The surface this binder covers is a group of helices on a hemerythrin HHE cation binding domain-containing protein from Micrococcales. It combines aromatic and aliphatic side chains with several charged ones. Every structure and binding effect described here is computed, not measured, and comes from predicting the complex and assessing its interface.

The target sequence is: MAAQPDATFAEYLEQVRAHRAELHESVSAVDAALVEEGDRADWLQRLRTAMVELAHDFRDHVELTERPGGLYDTVRSSANRLVPAVDRLADDHTALVEDIAVAIRRLEAMPRGDVLDEVLAQVRSELGGLVERLVRHRKRGGELVHEAFAVDLGGSG

The starting design, a 66-residue minibinder with three helices, is: MSRRFSRRLRRIFERLLRRLRRDRRRGRRSEIDIRAAFALLFFRDPDDDEEVIDSRFDALRELFAR

Backbone model:
């Protein structure tokens, strides 16, 4: 419940502003690291660093969307018909958080410098799939927001 | 998100901003419209120009200025 709407909304706007670019950049950094060539140890370290940053940024995404009165609640209150779709996005959050954490633990457990080519290929494939899931997740969020507000705004004029 | 879809979201935001400004001049504030504007900024196309994005955040922030 917003008892001081101006201060509460201004704070939330700044959180949205600060976060918006960070998640996009984190996903892009992982994607870029996956296609890089060069020294294997340097590559694995850059990939691990990018994944840790992605984990932080995705946790922020989860918080901004799922907090009471946050972005998902905004959709629920505006378009009750979309509640199941919002809940599926929230369920997707749980799976993505776990899979990011598993990926980081796998990268942290890998030996420096002497990793088989087959293992590196598997890592590239699995993390590439994770990036694709994250991109699709963000696309579904945008489609949901469009569906929630296109009808309400289309009637005003 | 496709460029056609992104352009539609941009038009929705601009109509919403105009409505919020009109309401402010009339001493009204729609909480649902404000939250919709935040959602539209959060989920907007990552391919948009950062200067355009920043100007939209600034325009929305002005609605909360005293």
């Amino acid at each position: 419940m917003a008892a001081q709407p101006d201060a509460t909304f201004a704070e939330y706007l700044e959180q949205v502003r600060a976060h918006r670019a960070e998640l996009h950049e984190s996903v892009s950094a992982v994607d870029a690291a996956l296609v890089e060539e060069g020294d294997r140890a340097d590559w694995l370290q850059r990939l691990r660093t990018a994944m840790v940053e992605l984990a932080h940024d995705f946790r922020d995404h989860v918080e901004l969307t799922e907090r009471p009165g946050g972005l998902y609640d905004t959709v629920r209150s505006s378009a009750n018909r979309l509640v199941p779709a919002v809940d599926r996005l929230a369920d997707d959050h749980t799976a993505l958080v776990e899979d990011i954490a598993v990926a980081i633990r796998r990268l942290e457990a890998m030996p420096r410098g002497d990793v088989l080519d087959e293992v590196l290929a598997q890592v590239r494939s699995e993390l590439g799939g994770l990036v694709e899931r994250l991109v699709r997740h963000r696309k579904r969020g945008g489609e949901l927001v469009h569906e929630a507000f296109a009808v309400d705004l289309g009637g005003s004029g | 998100m496709s460029r056609r879809f992104s352009r539609r979201l941009r038009r929705i935001f601009e109509r919403l901003l105009r409505r919020l400004r009109r309401d402010r001049r009339r001493g009204r504030r729609s909480e649902i419209d404000i939250r919709a504007a935040f959602a539209l900024l959060f989920f907007r196309d990552p391919d948009d120009d950062e200067e355009v994005i920043d100007s939209r955040f600034d325009a929305l922030r002005e609605l909360f200025a005293r």

At the start, the binder's first helix lies along the target's Gly142 to Leu153, its third follows the target's Asp6 to Arg20, and its second reaches both stretches. Every change is made on the binder, and each variant is built from and compared with the current lead, the best design so far.

What happens with Arg29 to Asn, Ile53 to Gly and Leu60 to Ile? Predicted affinity is far lower, and no reliable binding arrangement emerges. The old residues offer a salt bridge to the target's Asp6 and packing against its Arg20 and Leu13, respectively. Glycine may also destabilize the third helix, but the three effects cannot be separated.

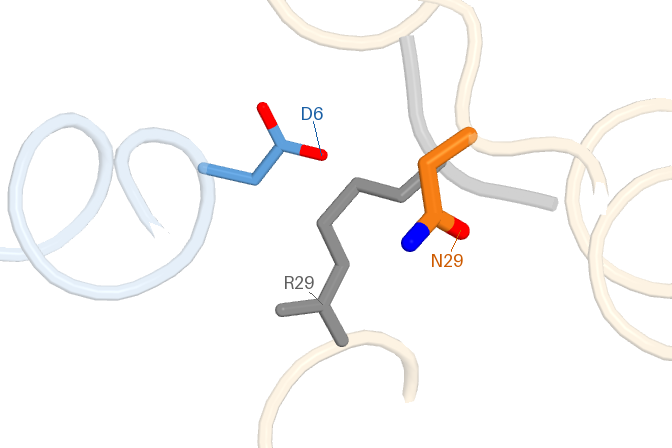
Arg29 to Asn beside target Asp6, with the old side chain in gray, the new one in orange and target residues in blue. Only one of the repeated predictions is pictured each time, with dashes for its possible hydrogen bonds; the text follows the consensus of the predictions, so the two can differ.

How about Phe5 to Leu, Asp54 to Glu and Phe64 to Ile? This variant outperforms the start in silico and becomes the current lead. Leu5 keeps the contacts with target Gly142, Glu143 and His146. Glu54, one carbon longer than aspartate, pairs with target Arg20 as well as Arg17. Ile64 rests on target Phe9, Ala10 and Leu13, whereas phenylalanine meets Asp6 and Phe9. Any of the three could supply the gain, and all carry forward.

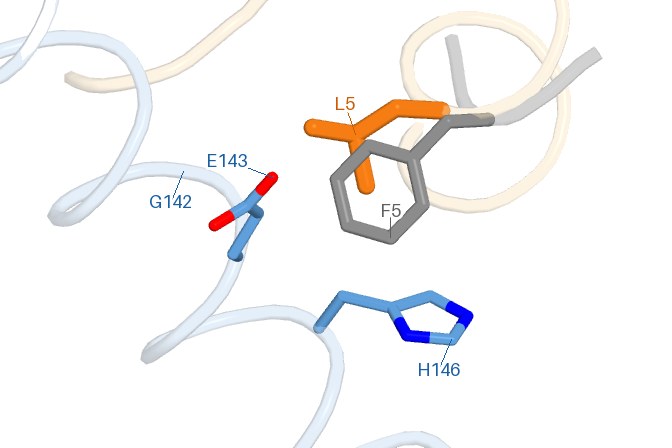
Phe5 to Leu with target Gly142, Glu143 and His146.

What follows from Phe43 to His, Pro46 to His and Phe57 to Asp? A large predicted loss, with no dependable placement of the binder. In the current lead, Phe43 covers target Gly141, Gly142 and Val145, Pro46 meets target His24, and Phe57 spans target Leu13, Val16, Arg17 and Arg20. Making two hydrophobic contacts polar is a plausible cause.

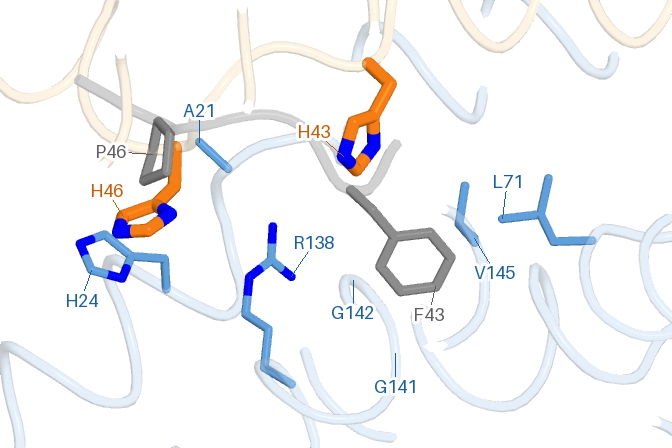
Phe43 to His and Pro46 to His, overlaid on the lead's pose, with target His24, Gly142 and Val145.

What does Phe42 to Glu do? It is predicted to be strongly deleterious, leaving the complex uncertain. This second-helix ring nestles among target Val16, His61, Leu64, Thr65 and Leu71. Glutamate would bring a charge into that largely nonpolar pocket, probably shedding water without adequate compensation.

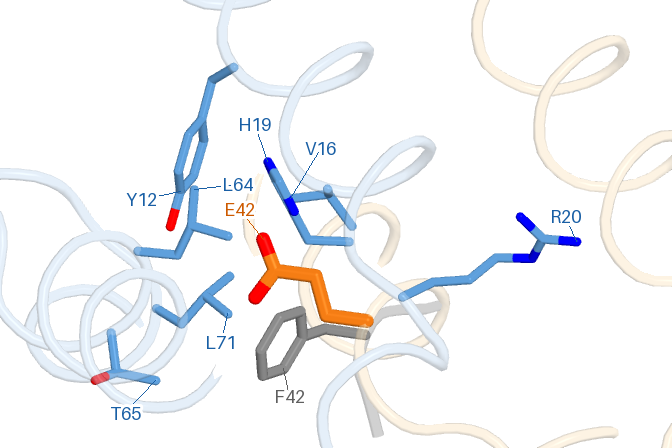
Phe42 to Glu, overlaid on the lead's pose, with target Val16, Leu64, Thr65 and Leu71.

How does Glu54 to Trp fare? It underperforms badly in silico, and the binder finds no convincing position. Tryptophan cannot reproduce the third helix's salt bridges from this site to target Arg17 and Arg20, and its bulk may be hard to accommodate.

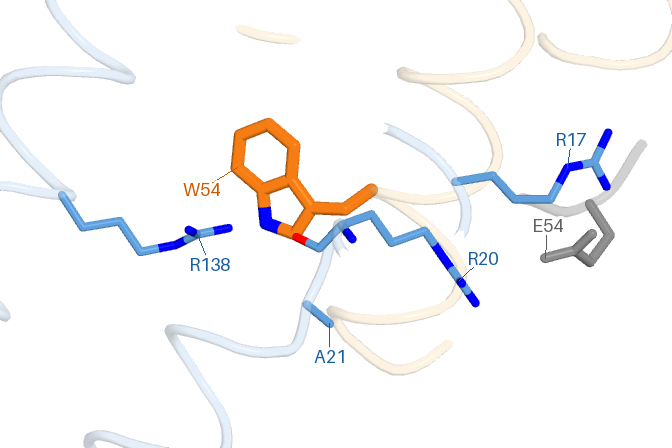
Glu54 to Trp, overlaid on the lead's pose, near target Arg17 and Arg20.

What about Leu41 to His, Arg44 to Ile and Ile64 to Ala? Together they are expected to hurt severely, and the modelled complex is unreliable. Leu41 only grazes target Leu13, while Arg44 lies against target Arg20 despite their shared charge. Alanine at 64 would give up much of the packing on target Phe9, Ala10 and Leu13, though this variant isolates no single cause.

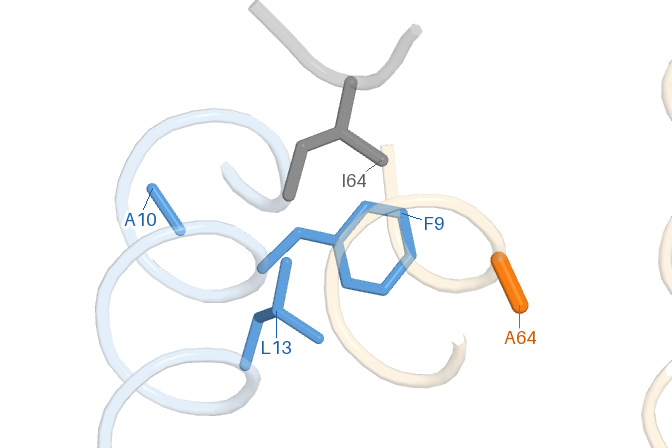
Ile64 to Ala, overlaid on the lead's pose, with target Phe9, Ala10 and Leu13.

Where do Arg8 to Glu and Arg29 to Tyr take the design? Predicted affinity drops sharply, with no trustworthy docking. In the current lead, Arg8 leans on target His146 and Arg29 pairs with target Asp6. Losing that ion pair could matter, as could reversing a charge on the first helix.

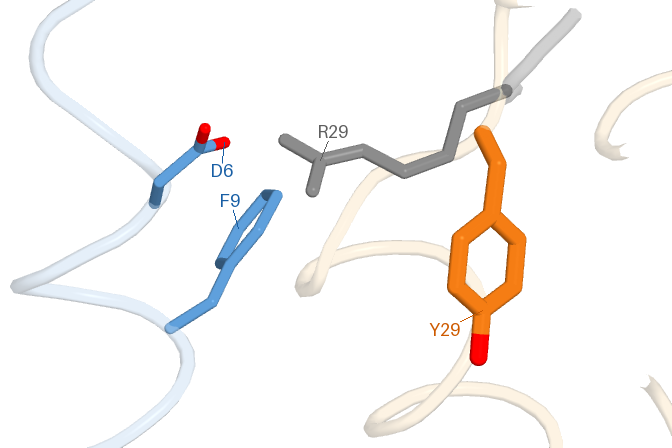
Arg29 to Tyr, overlaid on the lead's pose, near target Asp6 and Phe9.

What is the effect of Pro46 to Ser? It brings a predicted loss. Proline touches target His24, whereas serine has no consistent partner and the binder sits differently. Proline's rigidity may help shape the loop between the second and third helices.

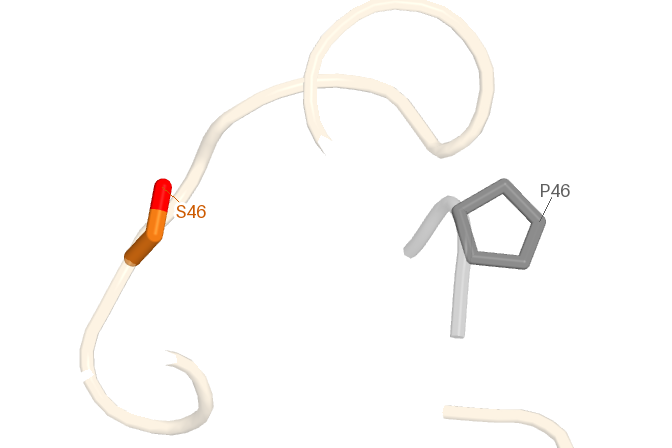
Pro46 to Ser, with the earlier binder overlaid on the variant's pose and no target residue near enough to draw.

How do Leu60 to Gln and Arg66 to Lys compare with the current lead? They underperform it by a wide margin in silico, without a well-defined complex. Leu60 sits against target Leu13, while the terminal Arg66 hardly reaches target Asp6. Making a hydrophobic contact polar seems the likelier problem, but neither change is tested alone.

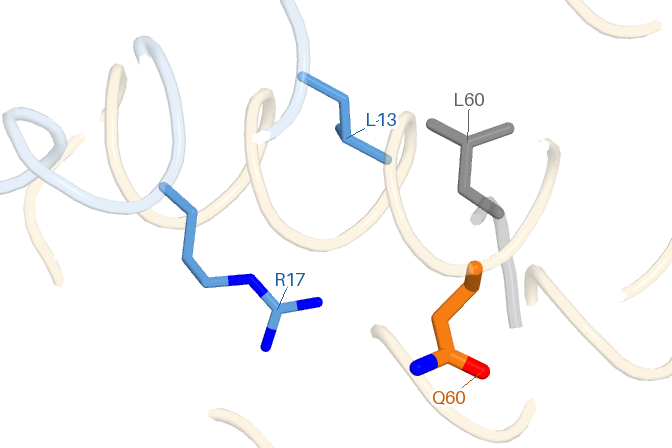
Leu60 to Gln, overlaid on the lead's pose, with target Leu13 and Arg17.

What comes of Ile53 to Leu with Glu54 to Tyr? The pair is predicted to be highly deleterious, and the binder's placement becomes doubtful. Ile53 contacts target Arg20, one of the two arginines that Glu54 engages. As with tryptophan, an aromatic ring replaces the acid at 54, suggesting that the charge matters, although Leu53 may contribute.

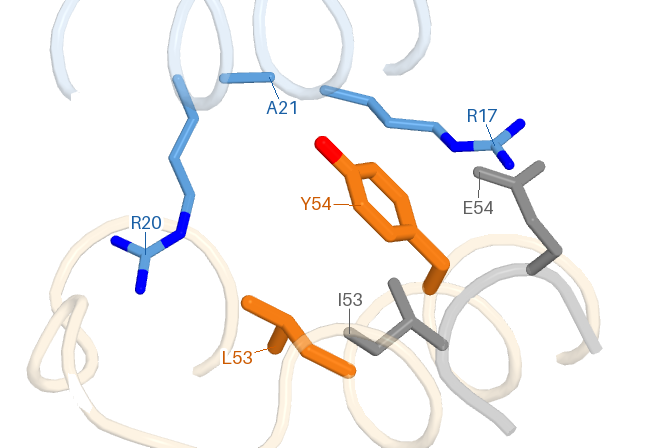
Glu54 to Tyr and Ile53 to Leu with target Arg17, Arg20 and Ala21.

And Leu9 to Thr? This is predicted to be neutral, so the current lead keeps leucine. Packing against target Val145 and His146 gives way to a hydrogen bond with that histidine. Binder Leu5 also loses touch with target Glu143, and binder Asp58 with target Arg17. The new bond may offset these losses.

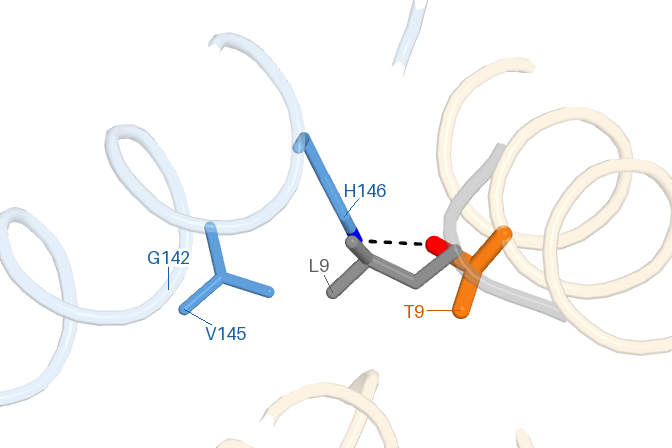
Leu9 to Thr with target Gly142, Val145 and His146.

What does Phe38 to Ile bring? A large predicted gain, making this variant the current lead. Both side chains touch target Tyr12 and Leu13, but isoleucine trades the target's Phe9 for its Val16. Binder Phe43 also regains its original contact with target Leu71, while binder Ala39, Asp58 and Arg61 lose contacts with target Val145, Arg17 and Leu13, respectively. A smaller, branched hydrophobe may let the second helix settle better, though the contacts alone do not explain the size of the gain.

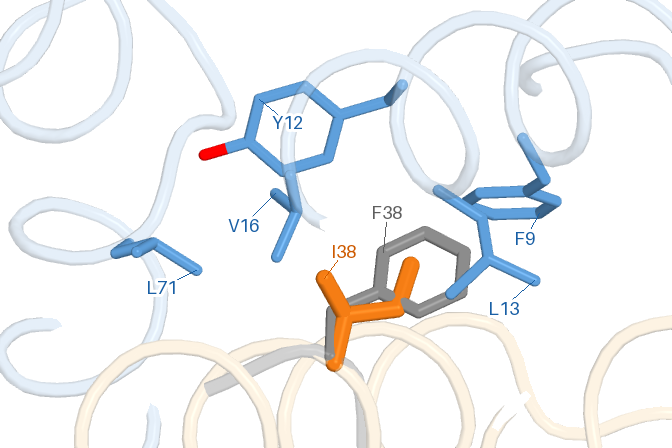
Phe38 to Ile with target Phe9, Tyr12, Leu13, Val16 and Leu71.

How does the design respond to Ala39 to Glu? Predicted affinity is much lower, and no credible binding mode remains. Alanine only brushes target Leu71 and Val145, but light contact need not mean spare room. A longer, charged side chain probably fits poorly beside these hydrophobic residues.

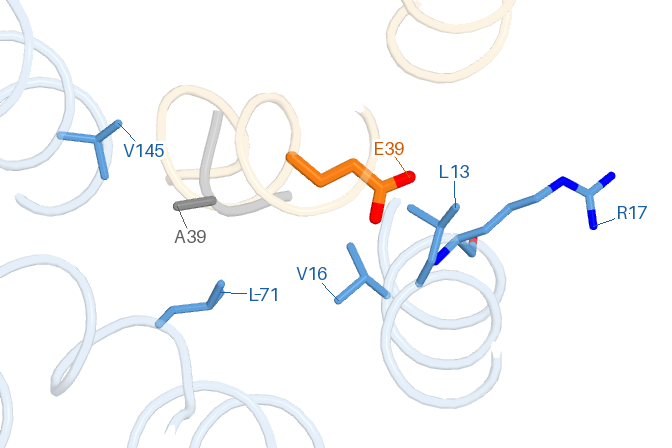
Ala39 to Glu, overlaid on the lead's pose, with target Val16, Leu71 and Val145.

What about Arg44 to Ile on its own? It is expected to hurt considerably. This loop arginine lies near target Arg20, so removing its charge might seem helpful. Yet isoleucine finds no lasting contact, and the binder shifts. Binder Glu14 now pairs with target Arg17 and binder Arg24 with target Asp6, but binder Leu5, Arg8 and Leu9 all leave target His146. Arg44 may help set the overall orientation.

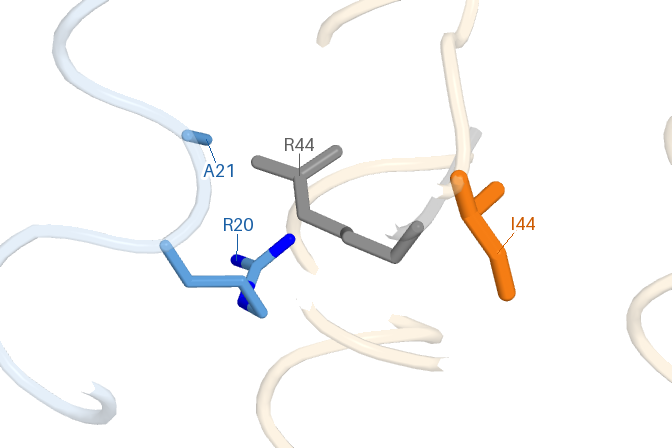
Arg44 to Ile with target Arg20 and Ala21.

How does Phe42 to Asp turn out? The result is a steep predicted loss and an unresolved binding position. In the current lead, the ring contacts target Val16, His19, His61, Leu64, Thr65 and Leu71. Aspartate has glutamate's charge and fills even less space, which supports the idea that this pocket prefers a large hydrophobe.

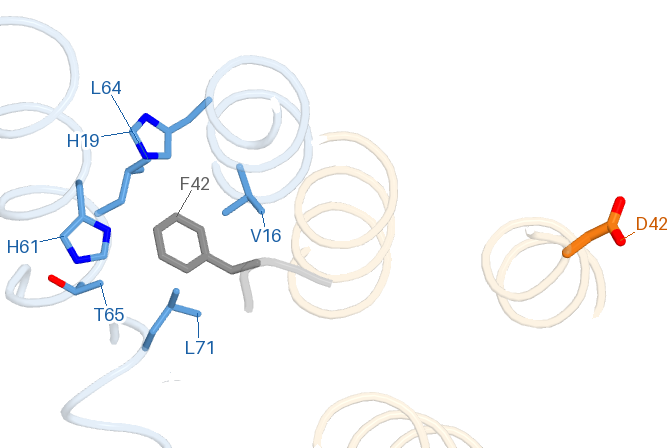
Phe42 to Asp, overlaid on the lead's pose, with target Val16, His19, His61, Leu64, Thr65 and Leu71.

What happens with Met1 to Ala, Arg15 to Gln and Ile38 to Gln? The variant falls far short in silico and cannot be placed reliably. Met1 has no regular target partner, and Arg15 merely skims target Leu153, Gly154 and Gly157. Suspicion therefore falls on the polar amide at 38, where isoleucine meets target Tyr12, Leu13 and Val16, but that remains an inference.

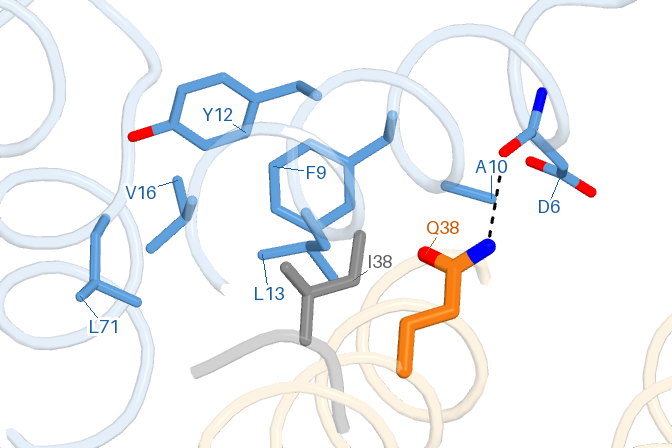
Ile38 to Gln with target Phe9, Tyr12, Leu13 and Val16.

What do Ile12 to Val and Arg15 to Tyr do together? They are predicted to be beneficial, and both join the current lead. On the first helix, valine preserves the contacts with target Phe149 and Ala150, while tyrosine lies against target Leu153, which arginine scarcely reaches. The ring's broad face plausibly suits that leucine, though the credit belongs to the pair.

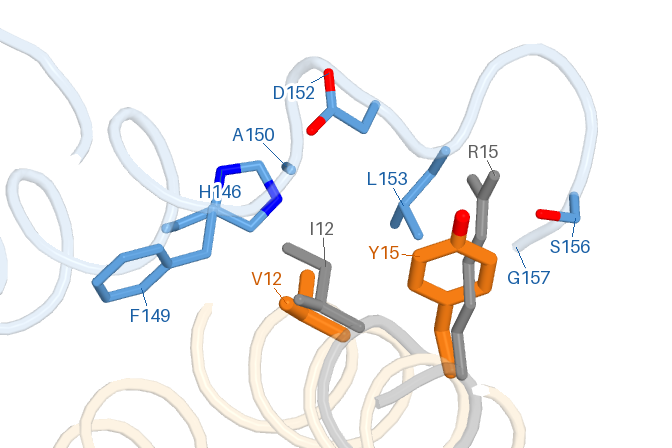
Ile12 to Val and Arg15 to Tyr with target Phe149, Ala150 and Leu153.

How about Tyr15 to Arg, Phe42 to Glu and Phe43 to Met? Predicted affinity is far lower, with no clear bound arrangement. The variant removes the ring on target Leu153, the ring in the pocket around target Leu64, and the ring over target Leu71, Gly141, Gly142 and Val145. Glu42 alone causes a large predicted loss in an earlier lead, so it may be sufficient here.

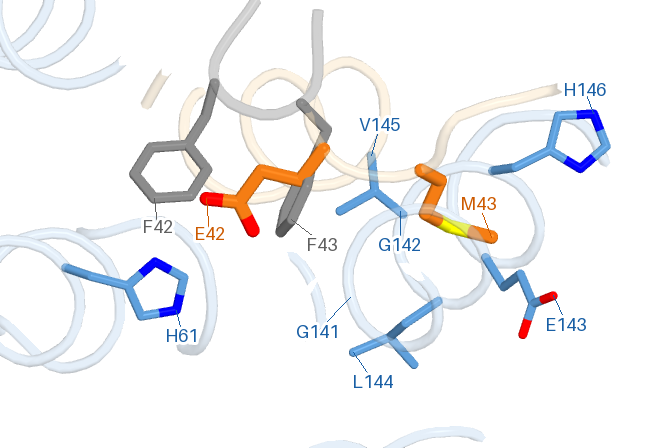
Phe42 to Glu and Phe43 to Met, overlaid on the lead's pose, with target His61, Gly141, Gly142 and Val145.

What results from Phe42 to Glu, Ser55 to Arg and Arg61 to Ala? This set is predicted to be strongly deleterious, and the geometry of the complex is uncertain. Ser55 has no persistent target contact, while Arg61 pairs with target Glu14 and sits near target Arg17. Losing that salt bridge may add to the likely cost of an acid at 42.

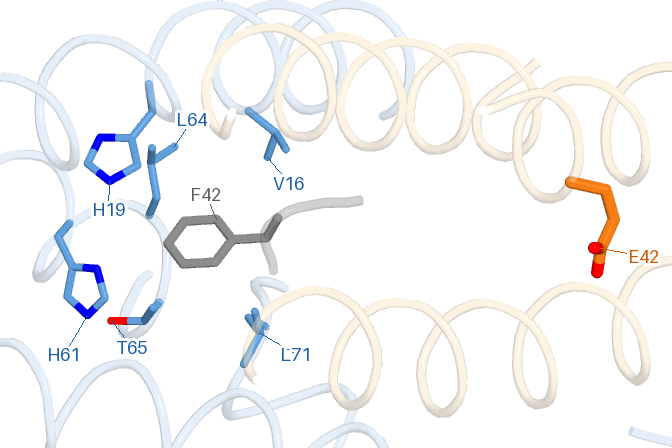
Phe42 to Glu, overlaid on the lead's pose, among target Val16, His19, Leu64 and Leu71.

The best design overall carries Phe5 to Leu, Ile12 to Val, Arg15 to Tyr, Phe38 to Ile, Asp54 to Glu and Phe64 to Ile. It far outperforms the start in silico, and its interface is predicted with confidence.

Its sequence is: MSRRLSRRLRRVFEYLLRRLRRDRRRGRRSEIDIRAAIALLFFRDPDDDEEVIESRFDALRELIAR

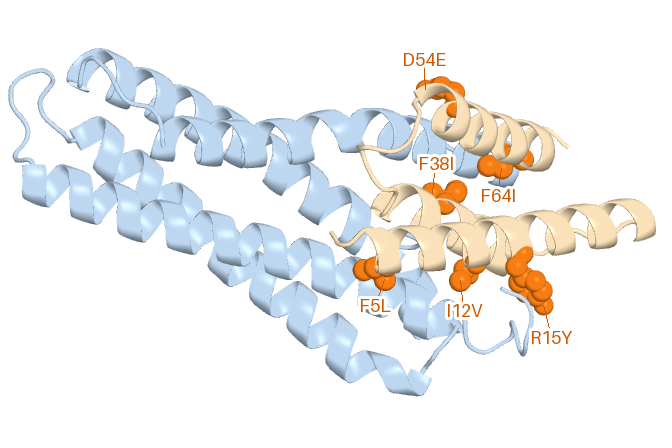
The final complex, with the target in pale blue, the binder in pale orange and side chains that differ from the start as orange spheres.

Against this target, the predictions favor a hydrophobic second helix at the center of the interface. Binder Phe42 fills the pocket lined by target Val16, Leu64 and Leu71, and binder Phe43 covers the patch around target Gly142. Position 38 does much better with isoleucine than phenylalanine, and position 39 with small alanine than glutamate.

On either side, the favored design extends this nonpolar surface. Its Leu5, Leu9, Val12 and Tyr15 follow the target from Gly142 to Leu153, with threonine tolerated at 9. Its Phe57, Leu60 and Ile64 gather around target Leu13. Charged partners complete the fit: binder Arg29 with target Asp6, binder Glu54 with target Arg17, and binder Arg61 with target Glu14. Most of these flanking preferences rest on combined changes, so they are less certain.

The predictions argue against acids at binder positions 39 and 42, aromatic rings at 54 and, more tentatively, polar replacements at 38, 43, 57 and 60. They also favor keeping the binder's loop residues Arg44 and Pro46, whose contacts look modest but whose replacement moves the binder and lowers predicted affinity.